The target is a contact-dependent growth inhibition system immunity protein from Betaproteobacteria.

Target sequence: MTSQKLNALEQLLGSYFHQDWAEEFDSDKSAIQAIIESEPKEQLLAGAHEIDELLGSSLTSDELGEVLINKLGCYFDPATLGLTCEQWLKKVRQEFQHQH

Starting nanobody, numbered sequentially along the chain: QVQLQESGGGLVQAGGSLRLSCAASERTLDDYIFGWFRQAPGREREFLAQIVILFDFTYYAESVKDRTTISRDNAKNTVYLEMNNLNADDTGIYFCAARGLEPDDNSGEYHYWGQGTQVTVSS

The two are predicted to dock like this:
Amino acid sequence: MTSQKLNALEQLLGSYFHQDWAEEFDSDKSAIQAIIESEPKEQLLAGAHEIDELLGSSLTSDELGEVLINKLGCYFDPATLGLTCEQWLKKVRQEFQHQH
Amino acid sequence: QVQLQESGGGLVQAGGSLRLSCAASERTLDDYIFGWFRQAPGREREFLAQIVILFDFTYYAESVKDRTTISRDNAKNTVYLEMNNLNADDTGIYFCAARGLEPDDNSGEYHYWGQGTQVTVSS
């Protein structure tokens, strides 16, 4: 069970926000839009649930940043937009739960 | 309140390895983040490694990352520290610590501490 923690979020963010993501996408918003358009709704909702678990875990901002890159494979840095990892993840969660 | 007890310390030859155990009093580790620290004589306590049990995520101090592993055995309610290629600078008291998952506490501060176990590295 523990090897499957954050699995949906890892697949969603790691696949699109890979190391060269900025060569493929103009912005984090365009990458998130591609995720929403390409991935099943059930996966998006599982990812949103995993964001809730992550945000409720008492991790520091630095630890959240380490989870993004080293656990999830997400190479987008929210600080480039002046956002904390928490703030950015809340936005991603809202997008994953949005109906169309 | 979780209680922590370290074991596995002692005398180790330089170039050798240590494997420490931290037995936790709780029946499940999932509600905690566990860390290992050490304190050398005359120095400040130093963070070594942390495991976030809920996500199976490990985090290491850069200075020891290449030779250190933190792990757990949920069935034994035990967290482990392994460190290889020891040298004299690794001598000190090694502490297991834990912090609970608290919604309003993002400080990173550890609240529960074991008594520590002495590791002495000889040449």
């Amino acid at each position: 069970m523990t090897s499957q923690k954050l699995n949906a979020l890892e697949q969603l963010l790691g696949s699109y926000f890979h190391q060269d993501w900025a060569e493929e996408f103009d912005s984090d918003k365009s990458a998130i839009q591609a995720i929403i358009e390409s991935e099943p709704k059930e996966q998006l909702l599982a990812g949103a649930h995993e964001i809730d678990e992550l945000l409720g875990s008492s991790l520091t901002s630095d630890e959240l940043g380490e989870v993004l890159i080293n656990k999830l494979g997400c190479y987008f840095d929210p600080a480039t937009l002046g956002l904390t990892c928490e703030q950015w993840l809340k936005k991603v969660r809202q997008e994953f739960q949005h109906q169309h | 309140q979780v209680q922590l007890q370290e074991s596995g310390g002692g005398l180790v030859q330089a170039g050798g390895s240590l494997r420490l155990s931290c037995a936790a009093s709780e029946r499940t580790l999932d509600d905690y983040i566990f860390g290992w620290f050490r304190q050398a004589p005359g120095r400040e306590r130093e963070f070594l490694a942390q495991i976030v049990i809920l996500f199976d995520f490990t985090y290491y101090a850069e200075s020891v990352k290449d030779r250190t592993t933190i792990s757990r055995d949920n069935a034994k309610n035990t967290v482990y520290l392994e460190m290889n290629n020891l040298n004299a600078d690794d001598t000190g008291i090694y502490f297991c610590a834990a912090r609970g998952l608290e919604p309003d506490d993002n400080s990173g501060e550890y609240h529960y501490w074991g008594q520590g176990t002495q590791v002495t590295v000889s040449s």

Every structure here is computed, and every verdict on binding comes from a prediction about the interface, not a measurement.

The first mutant combines D56->Q and F57->V in the binder's CDR2 loop with R99->K and G100->Y in CDR3. F57 lies against target E66, V67 and K71, while R99 forms a salt bridge with target E63 and hydrogen-bonds to the S58 backbone. D56 and G100 graze target K71 and S58, respectively. The set is expected to hurt badly, so the starting sequence remains the working design. No reliable binding mode emerges. Losing the aromatic ring or arginine's reach could be responsible, but neither is tested alone.

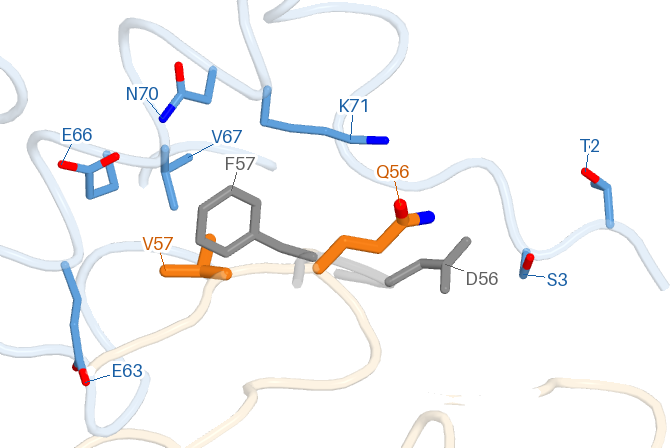
F57->V and D56->Q near target E66, V67 and K71, with old side chains in gray, new ones in orange and target residues in blue. In every panel, a dashed line is a polar contact in that particular model; the text follows the consensus of the predictions, so the two can differ.

F55->V changes a CDR2 residue whose ring nestles among target L6, E53, L54 and S57, and whose backbone hydrogen-bonds to target K71. This substitution alone is expected to hurt severely. The mutant cannot be placed with confidence, plausibly because valine is too short to cover that partly hydrophobic patch.

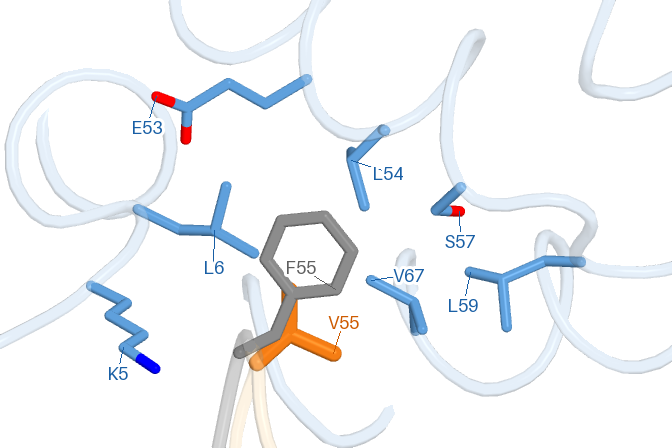
F55->V among target L6, E53, L54 and S57.

Next come V52->Y in CDR2 and L101->S in CDR3, where the old side chains rest on target L59 and S57, respectively. The pair is expected to hurt, and its position on the target is uncertain. Tyrosine may crowd L59, or serine may offer too little surface to S57.

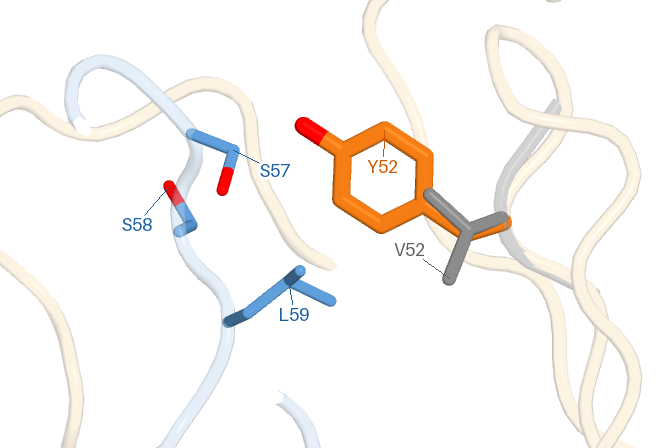
V52->Y beside target S57, S58 and L59.

F55->P and Y59->N replace two CDR2 aromatics, one in the patch around target L6 and L54, the other against target E66. Together they are expected to hurt a great deal. There is no dependable pose to inspect, but proline both removes the ring and restricts the backbone, making it a reasonable suspect.

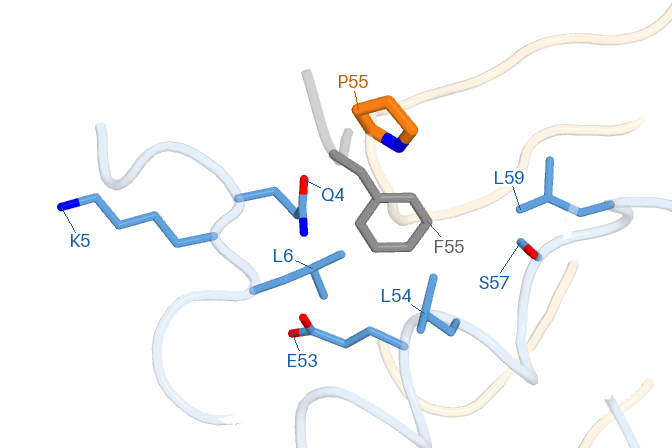
F55->P near target L6, E53, L54 and S57.

In CDR3, N106->Y replaces an asparagine that hydrogen-bonds to the backbone of target L59. Predicted binding holds level, and the substitution is not kept. Tyrosine bonds to the backbone of target L55 instead and leans on S58, while binder F55 loses its bond to target K71. The gains and losses may simply cancel.

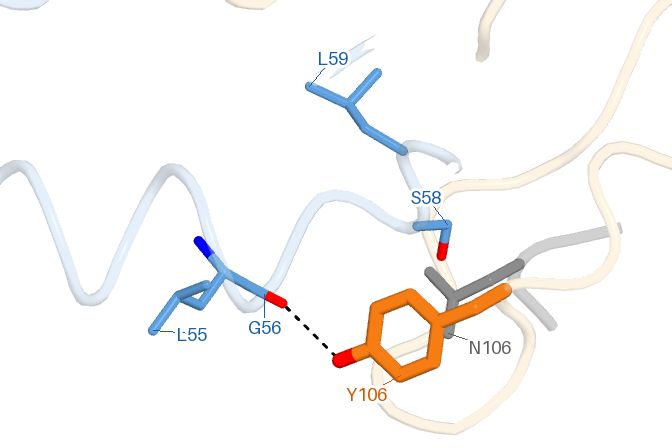
N106->Y with target L55, G56, S58 and L59.

F55->L puts an aliphatic side chain where the ring meets target L6, E53, L54 and S57. It is expected to hurt, though less than valine. The complex is again uncertain, but the order suggests that hydrophobic bulk recovers part of what a flat ring provides.

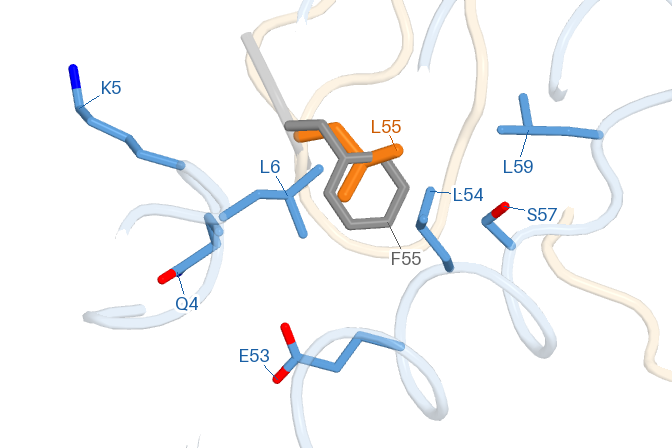
F55->L facing target L6, E53, L54 and S57.

Another mutant spans all three loops with I33->E, F57->N, P103->G and N106->Y. I33, in CDR1, skims target S57 and L59, and P103 skims target S58. F57 covers the target helix around V67, and N106 bonds to the target's L59 backbone. The combination is expected to hurt heavily and yields no trustworthy pose. Since N106->Y was neutral alone, suspicion falls on the others, perhaps the exchange of hydrophobic side chains for polar ones.

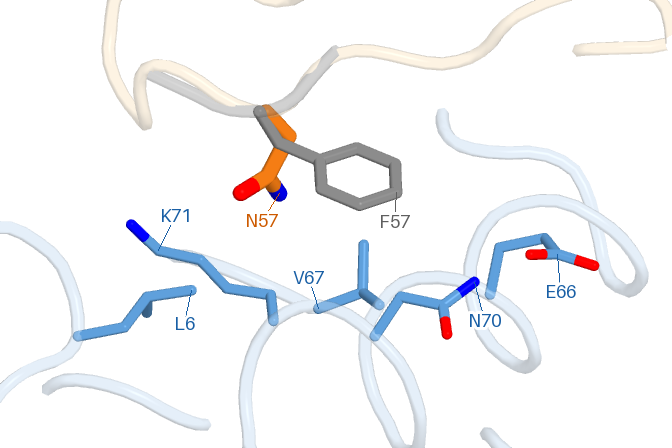
F57->N, overlaid on the working design's pose, near target E66, V67 and K71.

Y59->S and L101->I alter the binder's contacts with target E66 and S57, respectively. This mutant is expected to help greatly and becomes the working design. Serine now hydrogen-bonds to E66, and isoleucine keeps the contact with S57. A small hydroxyl side chain may suit the glutamate better than a bulky ring, and the branched isoleucine may steady CDR3, but the credit cannot be divided.

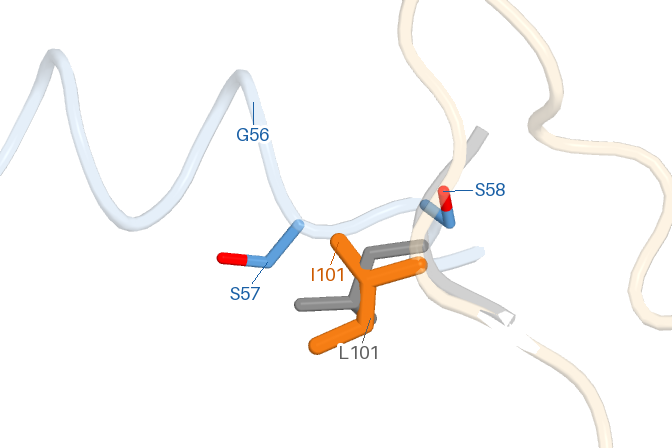
L101->I alongside target G56, S57 and S58.

F55->Y adds just a hydroxyl to the ring seated by target L6 and L54. Even this is expected to hurt sharply, leaving no convincing pose. The patch probably lacks the room or the hydrogen-bond partner that a buried hydroxyl needs.

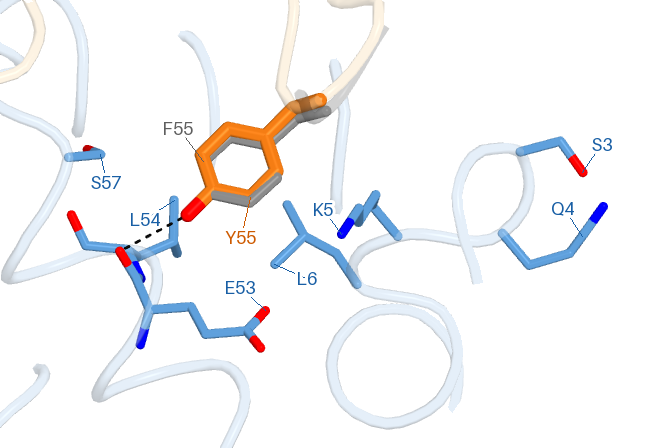
F55->Y near target L6, E53, L54 and S57.

P103->S changes a CDR3 proline that has no consistent target contact in the working design. It is expected to help and is carried forward. Serine only brushes target G56, S57 and S58, but the contacts around it shift. The backbones of binder G100 and I101 gain hydrogen bonds to target S58, and F55 reaches target L59. Meanwhile, binder E102 and D105 give up their bonds to S58, and N106 its bond to L59. Removing proline's constraint may let the loop align better with the target backbone.

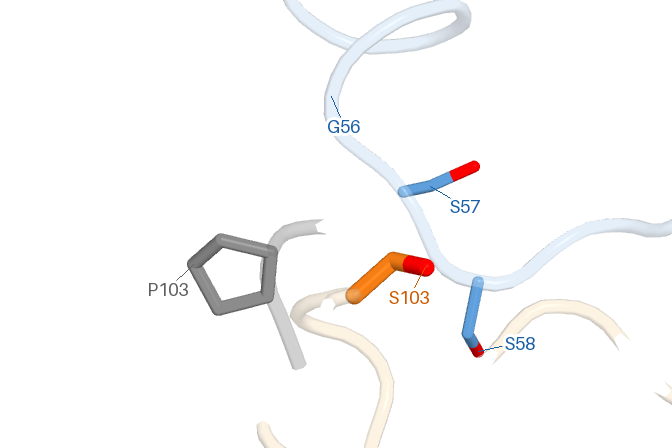
P103->S next to target G56, S57 and S58.

In CDR2, I53->P replaces another residue with no lasting hold on the target. The change is expected to hurt considerably and is dropped. Proline makes no stable contact either, while binder F55 parts from target L59 and binder I101 from target S57. That suggests an indirect effect on how the loops sit in this design.

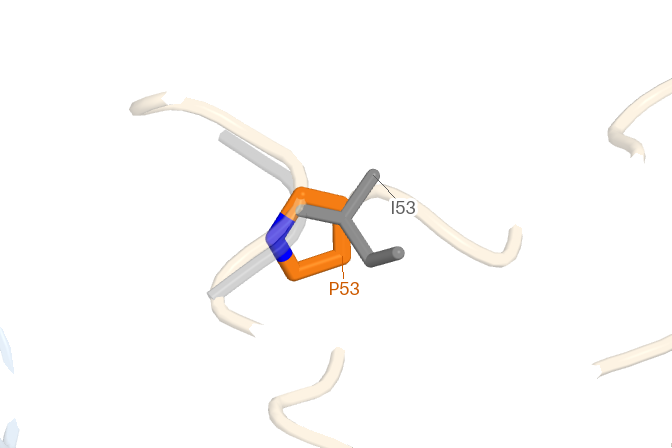
I53->P, with no target residue near enough to draw.

V52->I and T58->S in CDR2 arrive with S103->T and D104->P in CDR3. V52 rests on target L59, S103 lightly meets target G56 through S58, and the other two make no regular contact. The group is expected to hurt. I52 still meets L59, and T103 and N106 gain bonds to the target backbone at G56 and L59, but I101 loses one of its backbone bonds to S58. The new bonds may not make up for a poorer fit there.

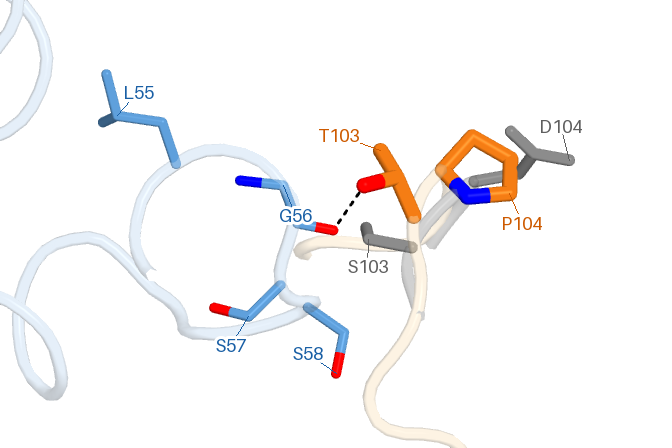
S103->T and D104->P by target L55, G56, S57 and S58.

The next mutant carries D56->Y, F57->T, I101->K and D105->Y. The aspartates graze target K71 and S58, respectively. F57 covers target E66, V67, N70 and K71, and I101 sits against target S57 while bonding to S58. These substitutions are expected to hurt badly. With no reliable pose the cause is open, though this is another heavy predicted loss in a mutant lacking F57.

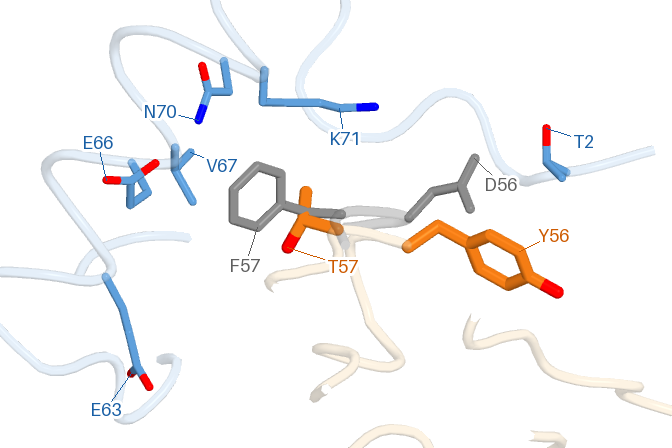
F57->T and D56->Y near target E66, V67, N70 and K71.

D30->E lengthens an acidic CDR1 side chain that does not consistently reach the target. It is expected to make little difference, and the working design stays as it is. Glutamate finds no steady partner either, which probably explains the flat result.

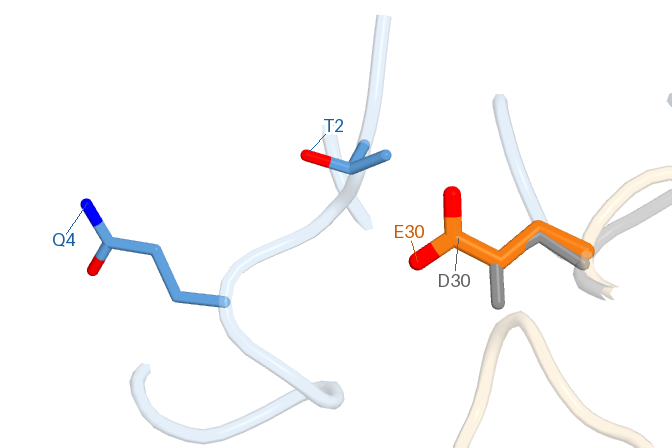
D30->E in the vicinity of target T2 and Q4.

D30->E and I53->P then return, joined by L54->R in CDR2 and E102->R in CDR3. D30 and I53 have no regular target contact, while binder L54 brushes target K5 and E102 brushes target G56. Together the four are expected to help, and all enter the working design.

E30 now forms a salt bridge with target K5. P53 and R54 graze K5, and both arginines lightly touch target E53. The backbone bond to target K71 passes from binder F55 to D56, while F57 loses target N70 and S59 loses its bond to target E66. Better charge matching is a plausible reason for the gain, especially with glutamate replaced by arginine near E53. Context evidently matters, since D30->E alone was neutral and I53->P alone was strongly unfavorable.

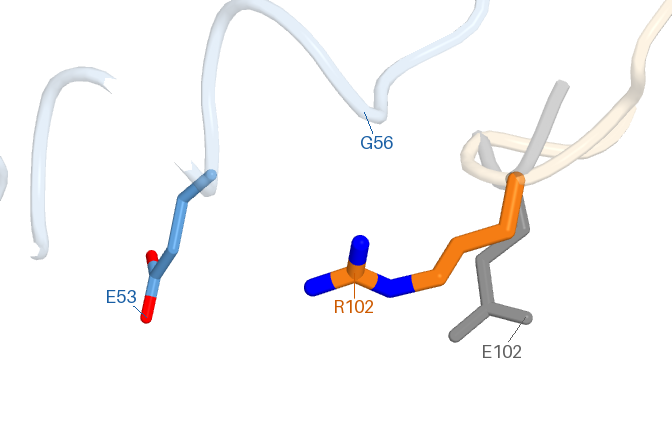
E102->R with target E53 and G56.

P53->G replaces the newly installed proline, which just reaches target K5. This is expected to hurt, so proline stays. Glycine loses that light contact, and its flexibility may loosen the loop that presents F55.

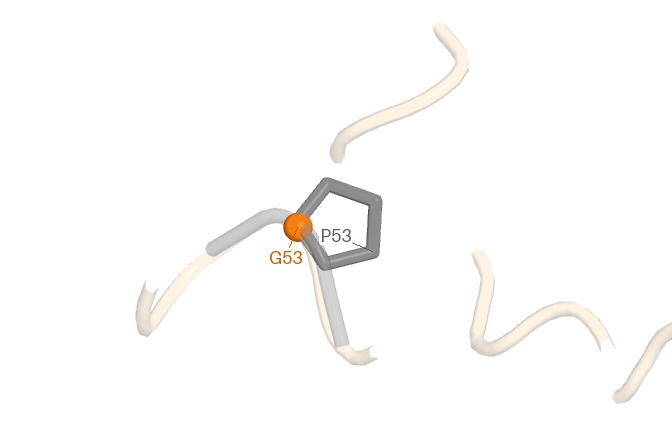
P53->G, with no target residue within drawing distance.

I101->M swaps the side chain lying on target S57, at a position whose backbone bonds to target S58. The predicted effect is neutral, and isoleucine is retained. Methionine keeps the backbone bonds but loses the S57 contact, and binder V52 leaves target L59. In exchange, R54 gains a salt bridge with target E53 and F55 regains its bond to target K71, so the changes may balance out.

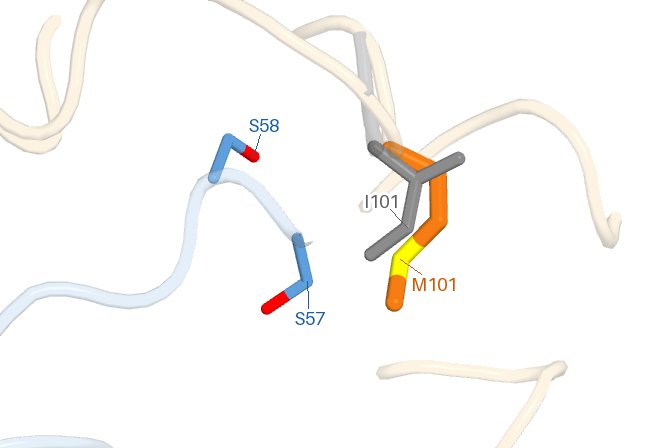
I101->M beside target S57 and S58.

The best design overall carries D30->E, I53->P, L54->R, Y59->S, L101->I, E102->R and P103->S. Its interface is modelled with confidence, and it is predicted to bind far better than the starting nanobody.

Final sequence: QVQLQESGGGLVQAGGSLRLSCAASERTLEDYIFGWFRQAPGREREFLAQIVPRFDFTSYAESVKDRTTISRDNAKNTVYLEMNNLNADDTGIYFCAARGIRSDDNSGEYHYWGQGTQVTVSS

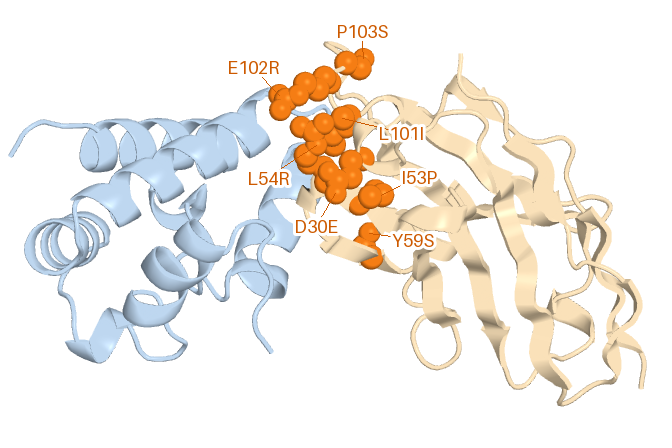
The final complex, with the target in pale blue, the binder in pale orange and side chains that differ from the start as orange spheres.

Against this target, the predictions most clearly favor phenylalanine at binder position 55, seated among target L6, E53, L54, S57 and L59. Valine, leucine and even tyrosine all fall short. They also favor keeping an aromatic F57 against the helix bearing target E66, V67 and K71, a compact hydrophobic V52 on target L59, and R99 paired with target E63, although these were only changed alongside other residues. Binder Q50 also hydrogen-bonds to E63 and was never varied.

In CDR3, the predictions favor a loop whose backbone at 100 and 101 bonds to target S58, with serine in place of proline at 103 and a hydrophobic isoleucine or methionine at 101. Serine at binder position 59, an acid near target K5 and arginines near target E53 each belong to favorable combinations, without being tested as the sole cause. The things to avoid are losing F55 or F57, placing glycine at 53, and introducing proline at 53 without the substitutions that accompany it in the final design.